A tryptophan on a strand of Ribonuclease H from Zymomonas mobilis subsp. mobilis offers a binder two things: a backbone for hydrogen bonding and a broad ring for packing. With the neighbouring helices, it forms the site addressed here by an 86-residue minibinder.

Target sequence: MPDSSTQDKIVMIATDGACKGNPGFGGWGALLRYQGHEKAISGSENPTTNNRMELQAVIEALSCLKKPCQIELSTDSKYVMDGLTRWIHGWQKNGWLTAAKKPVKNADLWKQLLALTRQHDIAWKWVKGHAGHPDNERADQLASDAAIALMQQEKA

Starting binder: MRMEEYLASPDMRRRRRILRSLGDDMRIDGVLAMLAASFRSEVDAELVADHLRRRFGIRASRAEIRRRFRRARRELEEYDYPAADQ

The predicted pose of the binder on its target:
């Protein structure tokens, strides 16, 4: 049960990424809520991957914050959650290499994310995609729309 | 460093902060991934069971802890990043 005295101070963030093809036209989206105010952000990239866009969404959302915050951040990305909960510590210890001594994929984005997570107090929430989480559905739509818009622009 | 001392370390405390709002499976796996990355020995399953119970209220068997630890170690040794998923 959330503590009612601290809920008003928490920035609520939902993020999602999308990619048409893999690699392909990608988009990322995030919705930020604080004390009744909301901000929607998005962007796009081609070529990219779904995993890069999922990381980018979190990075961009956290980058919006101008000072240390208490955050509840929800994502449906198993890739982001697996990295944060299982992989990133080992990568830091071994110099960001796989067991085969190759650079960890998306290490550039993982390093940026790690630096940002140190600036804030983040409670991570993993949500199942398309399971009726309205803010994550909005973030998904932002990401999808951004990818489609870039695709239409470049194909013209 | 001994495993018991590592479980009390700043690194593990930081990991528990990340895990605090997640489900029990992610909490168990997150703690075990830290240990697998830090120790080459087999896991002290009773120590970990006690740690999970005290810190998260999780009741996990020693057999389950050993199984998940071996999986975590294999993952660190064999993991190649997945192709992007949709």
């Amino acid at each position: 049960m959330p503590d009612s005295s601290t809920q008003d101070k928490i920035v609520m963030i939902a993020t999602d990424g999308a990619c048409k093809g893999n690699p392909g036209f990608g988009g990322w989206g995030a919705l930020l809520r604080y004390q009744g105010h909301e901000k929607a952000i998005s962007g796009s990239e081609n070529p990219t991957t779904n995993n890069r866009m999922e990381l980018q969404a979190v990075i961009e959302a956290l980058s919006c914050l101008k000072k240390p915050c208490q955050i509840e951040l929800s994502t449906d990305s198993k890739y982001v959650m697996d990295g944060l909960t299982r992989w990133i510590h080992g990568w830091q210890k071994n110099g960001w290499l796989t067991a085969a001594k190759k650079p960890v994929k998306n290490a550039d984005l993982w390093k940026q994310l790690l630096a940002l997570t140190r600036q804030h107090d983040i409670a991570w929430k993993w949500v199942k995609g398309h399971a009726g989480h309205p803010d994550n559905e909005r973030a998904d739509q932002l990401a999808s729309d951004a990818a489609i818009a870039l695709m239409q622009q470049e194909k013209a | 460093m001994r495993m018991e001392e590592y479980l009390a370390s700043p690194d593990m405390r930081r990991r528990r902060r990340i895990l605090r709002s997640l489900g029990d499976d992610m909490r168990i796996d997150g703690v075990l991934a830290m240990l697998a990355a830090s120790f080459r020995s087999e896991v002290d399953a009773e120590l970990v069971a006690d740690h999970l119970r005290r810190r998260f209220g999780i009741r996990a068997s020693r057999a389950e802890i050993r199984r998940r630890f071996r999986r975590a170690r294999r993952e660190l040794e064999e993991y190649d990043y997945p192709a992007a998923d949709q």

The tryptophan is target W124, and the helical part of the site includes M81, T85, R86, W87, H89 and K93. All structures and outcomes below come from computer prediction, and none from experiment. Each variant is built on and compared with the current lead, initially the starting binder.

## Variant 1: D11E, A33S

With D11E and A33S, the design is expected to be a weaker binder. The longer acid on helix 2 adds a hydrogen bond to target H89, and S33 on helix 3 rests against target R86 as alanine did. Binder R20, however, loses its salt bridge to target D121, which may outweigh the gain.

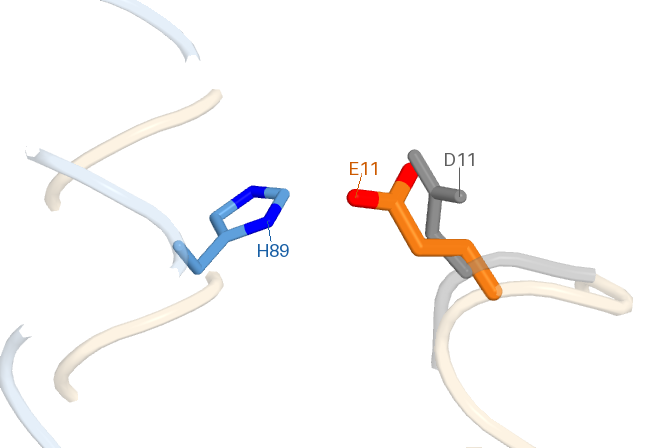
D11E beside target H89, with the old side chain in gray, the new in orange and the target in blue. Each close-up shows one of several predicted models, with close polar atoms joined by dashes; a bond that most other predictions lack is treated as absent in the text.

## Variant 2: I18V, S38E, D85Y

Together, I18V, S38E and D85Y are expected to give a stronger binder. On helix 3, E38 reaches residues that serine only grazed, forming a hydrogen bond to target H89 and a salt bridge with K93. In the binder's tail, Y85 lies against target W87 and hydrogen-bonds to D82, while position 18 stays marginal. Either new anchor could explain the gain, and all three substitutions pass into the current lead.

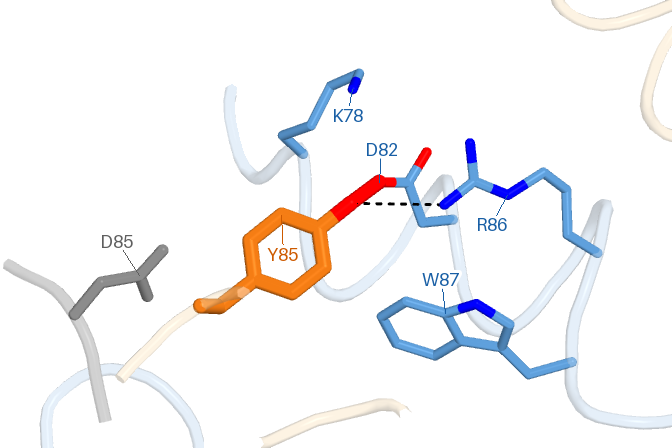
D85Y with target K78, D82, R86 and W87, the old binder overlaid on the new pose.

## Variant 3: R15V, D80H

A much weaker binder is expected from R15V with D80H. R15 on helix 2 hydrogen-bonds to the backbone of target L84 and T85, whereas the short valine hardly reaches T85. Binder R17 also loses its salt bridge to target D121. Loop position 80 has no stable contact in either form, so the valine is the likelier cause.

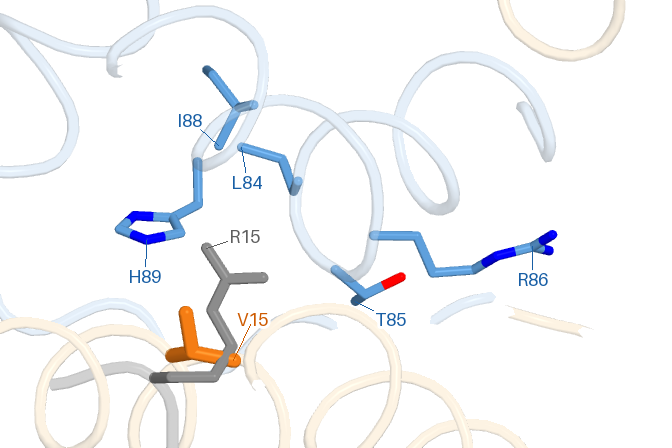
R15V near target L84, T85 and H89.

## Variant 4: D11Q, R17K

The helix 2 pair D11Q and R17K is expected to make a weaker binder. Lysine retains the positive charge but not the salt bridge to target D121, perhaps because it lacks arginine's reach and forked tip. Binder R20 loses its bridge to the same aspartate, and Q11 gives up a faint contact with target H89.

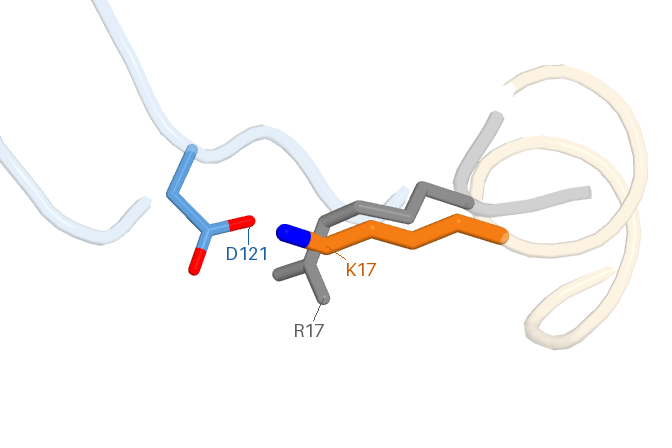
R17K opposite target D121.

## Variant 5: A60V, D80G, P82E

The loop substitutions A60V, D80G and P82E leave expected binding about the same. Where proline packed against target Y79 and W91, E82 meets target T98 and hydrogen-bonds to the K105 backbone, apparently an even exchange. Binder positions 60 and 80 make no lasting contact, and the current lead stands.

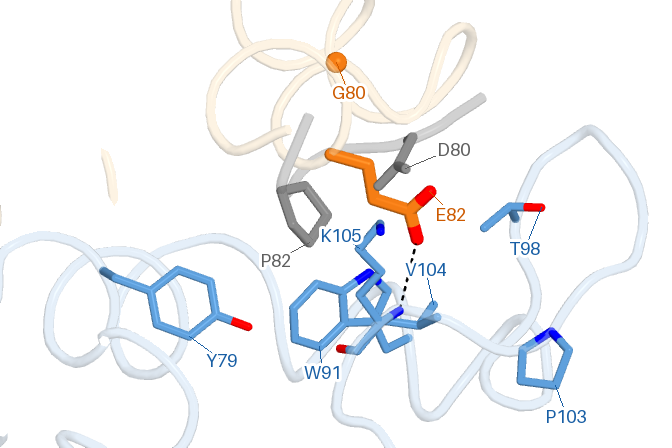
P82E and D80G with target Y79, W91, T98 and K105.

## Variant 6: M26Y, P82W, Q86N

The variant carrying M26Y, P82W and Q86N is expected to be a weaker binder. On helix 3, Y26 keeps target M81 but trades W126 for T85. In the tail, W82 leaves target Y79 and W91 for W87, while N86 gains target N51 and Y79. Binder R15 and R20 each lose hydrogen bonding to the target backbone, suggesting that the new contacts come at the expense of established ones.

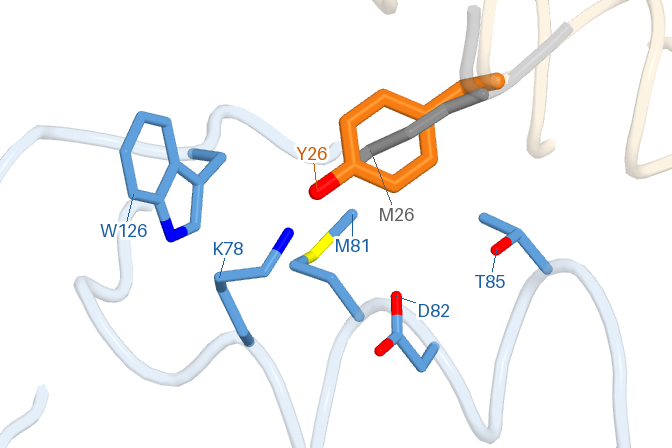
M26Y among target M81, T85 and W126.

## Variant 7: R15F, D80G

Combining R15F with D80G is expected to yield a stronger binder. Phenylalanine replaces arginine's hydrogen bonds to the target backbone with packing against T85 and H89, although binder Y6 and E38 lose their hydrogen bonds to that histidine. A broad ring may cover a surface that valine could not reach. G80 has no stable contact and also appears in the neutral variant 5, so F15 is the probable contributor, though it is not tested alone. Both substitutions join the current lead.

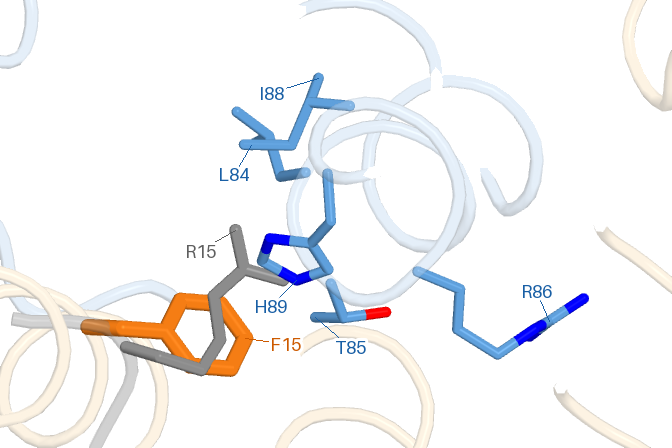
R15F near target L84, T85 and H89.

## Variant 8: L19F

L19F alone is expected to make a stronger binder. Leucine at this helix 2 position rests only on target T85, whereas phenylalanine spans M81, L84, T85 and W124, apparently filling a largely nonpolar recess between helix and strand. Binder V18 also gains a main-chain hydrogen bond with target W124. The gain comes despite binder R20 losing its polar links to target D121 and I122, and F15 its contact with target H89. F19 is carried forward.

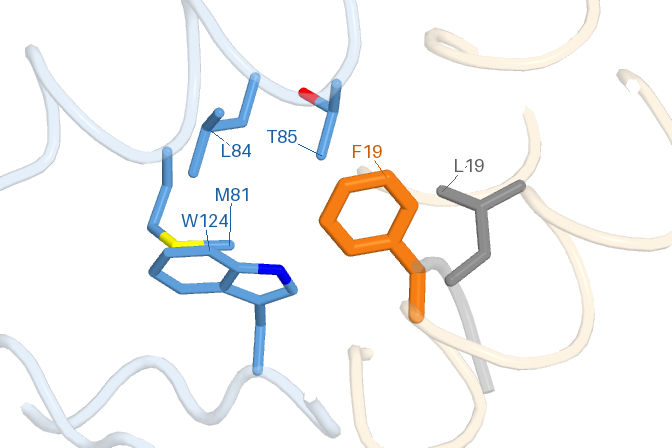
L19F among target M81, L84, T85 and W124.

## Variant 9: V18Q, F56M

With V18Q and F56M, the design is expected to be neither a stronger nor a weaker binder. Glutamine gives up valine's packing against target I122 and W124 but keeps the main-chain hydrogen bond to W124, which may explain the tolerance. Position 56 on helix 4 stays outside the interface. Neither substitution is kept.

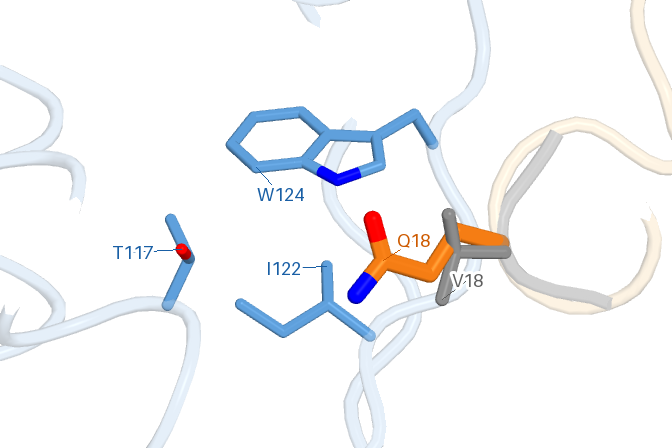
V18Q beside target T117, I122 and W124.

## Variant 10: M26I, A33D

The helix 3 substitutions M26I and A33D are expected to produce a much weaker binder. I26 touches target T85 in place of W126, and D33 forms a salt bridge with target R86. The pose shifts, separating binder V18 from target W124 and binder F19 from target M81. The new charge pair seems poor compensation for the disturbed packing, though either substitution could drive the shift.

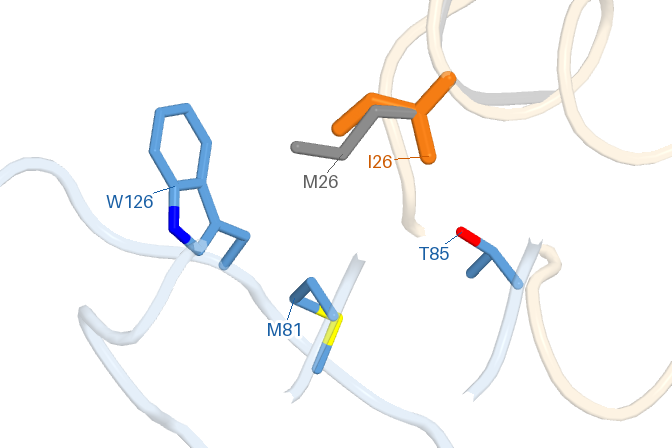
M26I with target M81, T85 and W126.

## Variant 11: R20I, S21W, A83S

Expected binding is essentially unchanged by R20I, S21W and A83S, all in loops. W21 settles against target K125, while I20 and S83 have no stable partner. In the current lead R20 only brushes target A123, so there is probably little to lose in replacing it. The variant is not adopted.

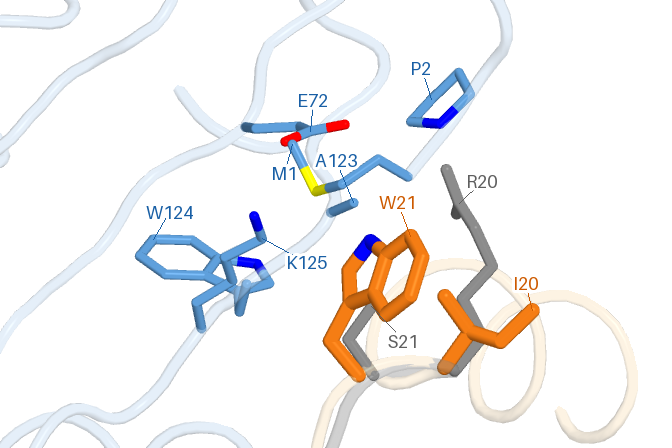
S21W and R20I near target A123, W124 and K125.

## Variant 12: R14Q, V18M, L76N

A binder of similar strength is expected from R14Q, V18M and L76N. M18 preserves both packing and the main-chain hydrogen bond with target W124, but lets go of I122. Q14 loses glancing contacts with target T117 and R118, and N76 on helix 5 eases away from target G90. These losses appear minor or offset elsewhere, and the current lead remains.

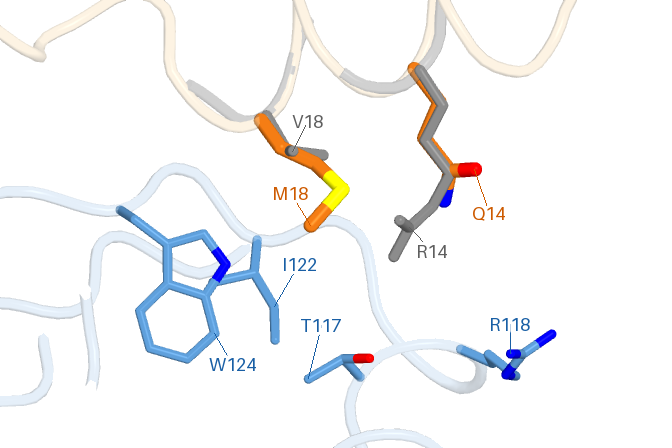
V18M and R14Q with target T117, R118, I122 and W124.

## Variant 13: Y79W

The binder substitution Y79W leaves predicted strength about level. Tyrosine on helix 5 only skims target W91 and T98, while tryptophan lies against N94, T98 and A99 and makes a main-chain hydrogen bond with A99. Binder E75 loses its salt bridge to target R86, which may cancel the benefit. The tyrosine stays.

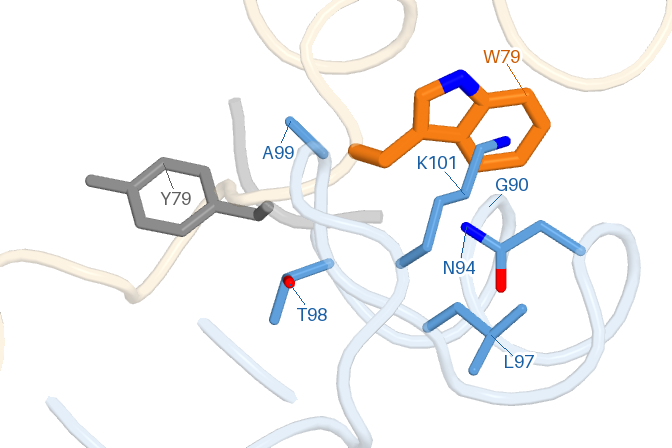
Y79W near target N94, T98 and A99, the old binder overlaid on the new pose.

## Variant 14: V18W, A37Y

With V18W and A37Y, a weaker binder is expected. W18 keeps target W124 and exchanges I122 for T117, while Y37 on helix 3 adds target G90 to alanine's contacts with H89 and K93. The pose shifts, breaking the bridge from binder R17 to target D121 and drawing F19 off target M81. One or both rings may be too bulky for the original fit.

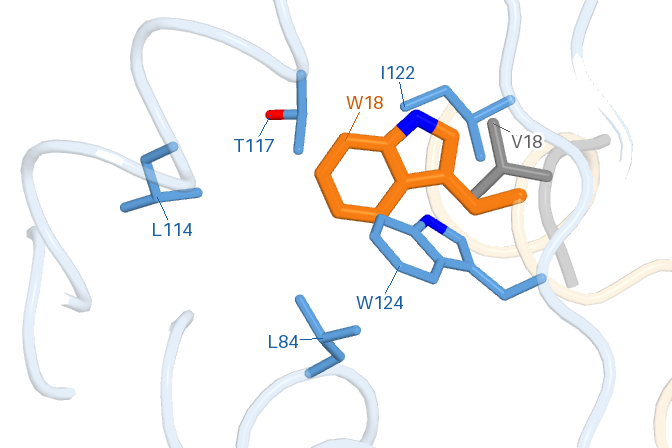
V18W among target L84, T117, I122 and W124.

## Variant 15: A37D, E75D

The design with A37D and E75D is expected to be a much weaker binder. D37 gains a salt bridge to target K93 and touches G90, but no longer packs against H89. On helix 5, the shorter D75 keeps its bridge to target R86 yet loses the hydrogen bond to W87. Binder F19 again parts from target M81. Aspartate's low helix propensity may add to these costs.

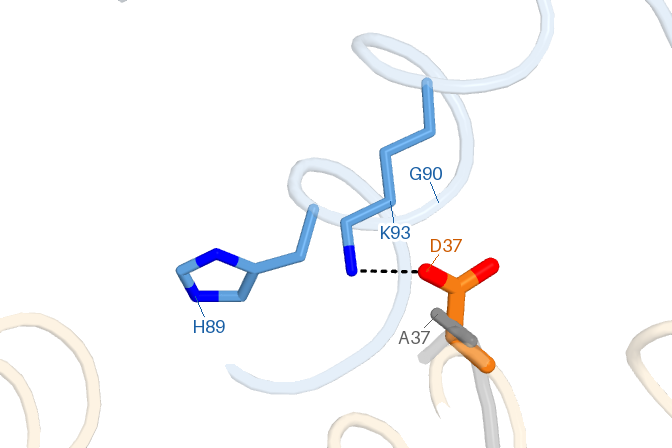
A37D beside target H89, G90 and K93.

## The best design and the site's preferences

The best design is variant 8, which carries R15F, I18V, L19F, S38E, D80G and D85Y. It is expected to be a much stronger binder than the start, and its interface is predicted with confidence.

Final binder: MRMEEYLASPDMRRFRRVFRSLGDDMRIDGVLAMLAAEFRSEVDAELVADHLRRRFGIRASRAEIRRRFRRARRELEEYGYPAAYQ

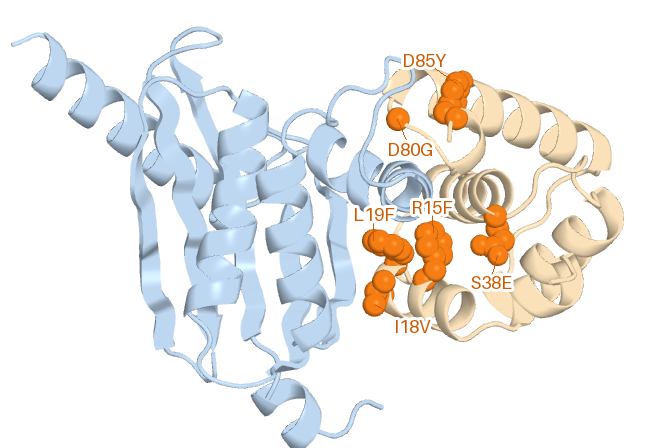
The final complex, with the target in pale blue, the binder in pale orange and side chains that differ from the start as orange spheres.

The predictions favor a nonpolar centre on binder helix 2. The clearest case is phenylalanine at 19, spanning target M81, L84, T85 and W124, supported by another at 15 over T85. Binder position 18 pairs its backbone with target W124 and tolerates valine, glutamine or methionine. On helix 3, the favored design keeps methionine at 26 against target W126, and small alanines at 33 and 37 facing target R86 and H89.

Around this centre, the predictions favor long, complementary charged side chains: binder R17 for target D121, E38 for target K93, and E75 for target R86 and W87. They disfavor variants with valine at 15, shorter residues at 17 or 75, replacements for M26, aspartate at 33 or 37, or large rings at 18 and 37, though each of these is tested only alongside other substitutions. Above all, they argue against adding a salt bridge or extra bulk at the cost of the central packing: every variant that pulls binder F19 from target M81 is expected to be a weaker binder.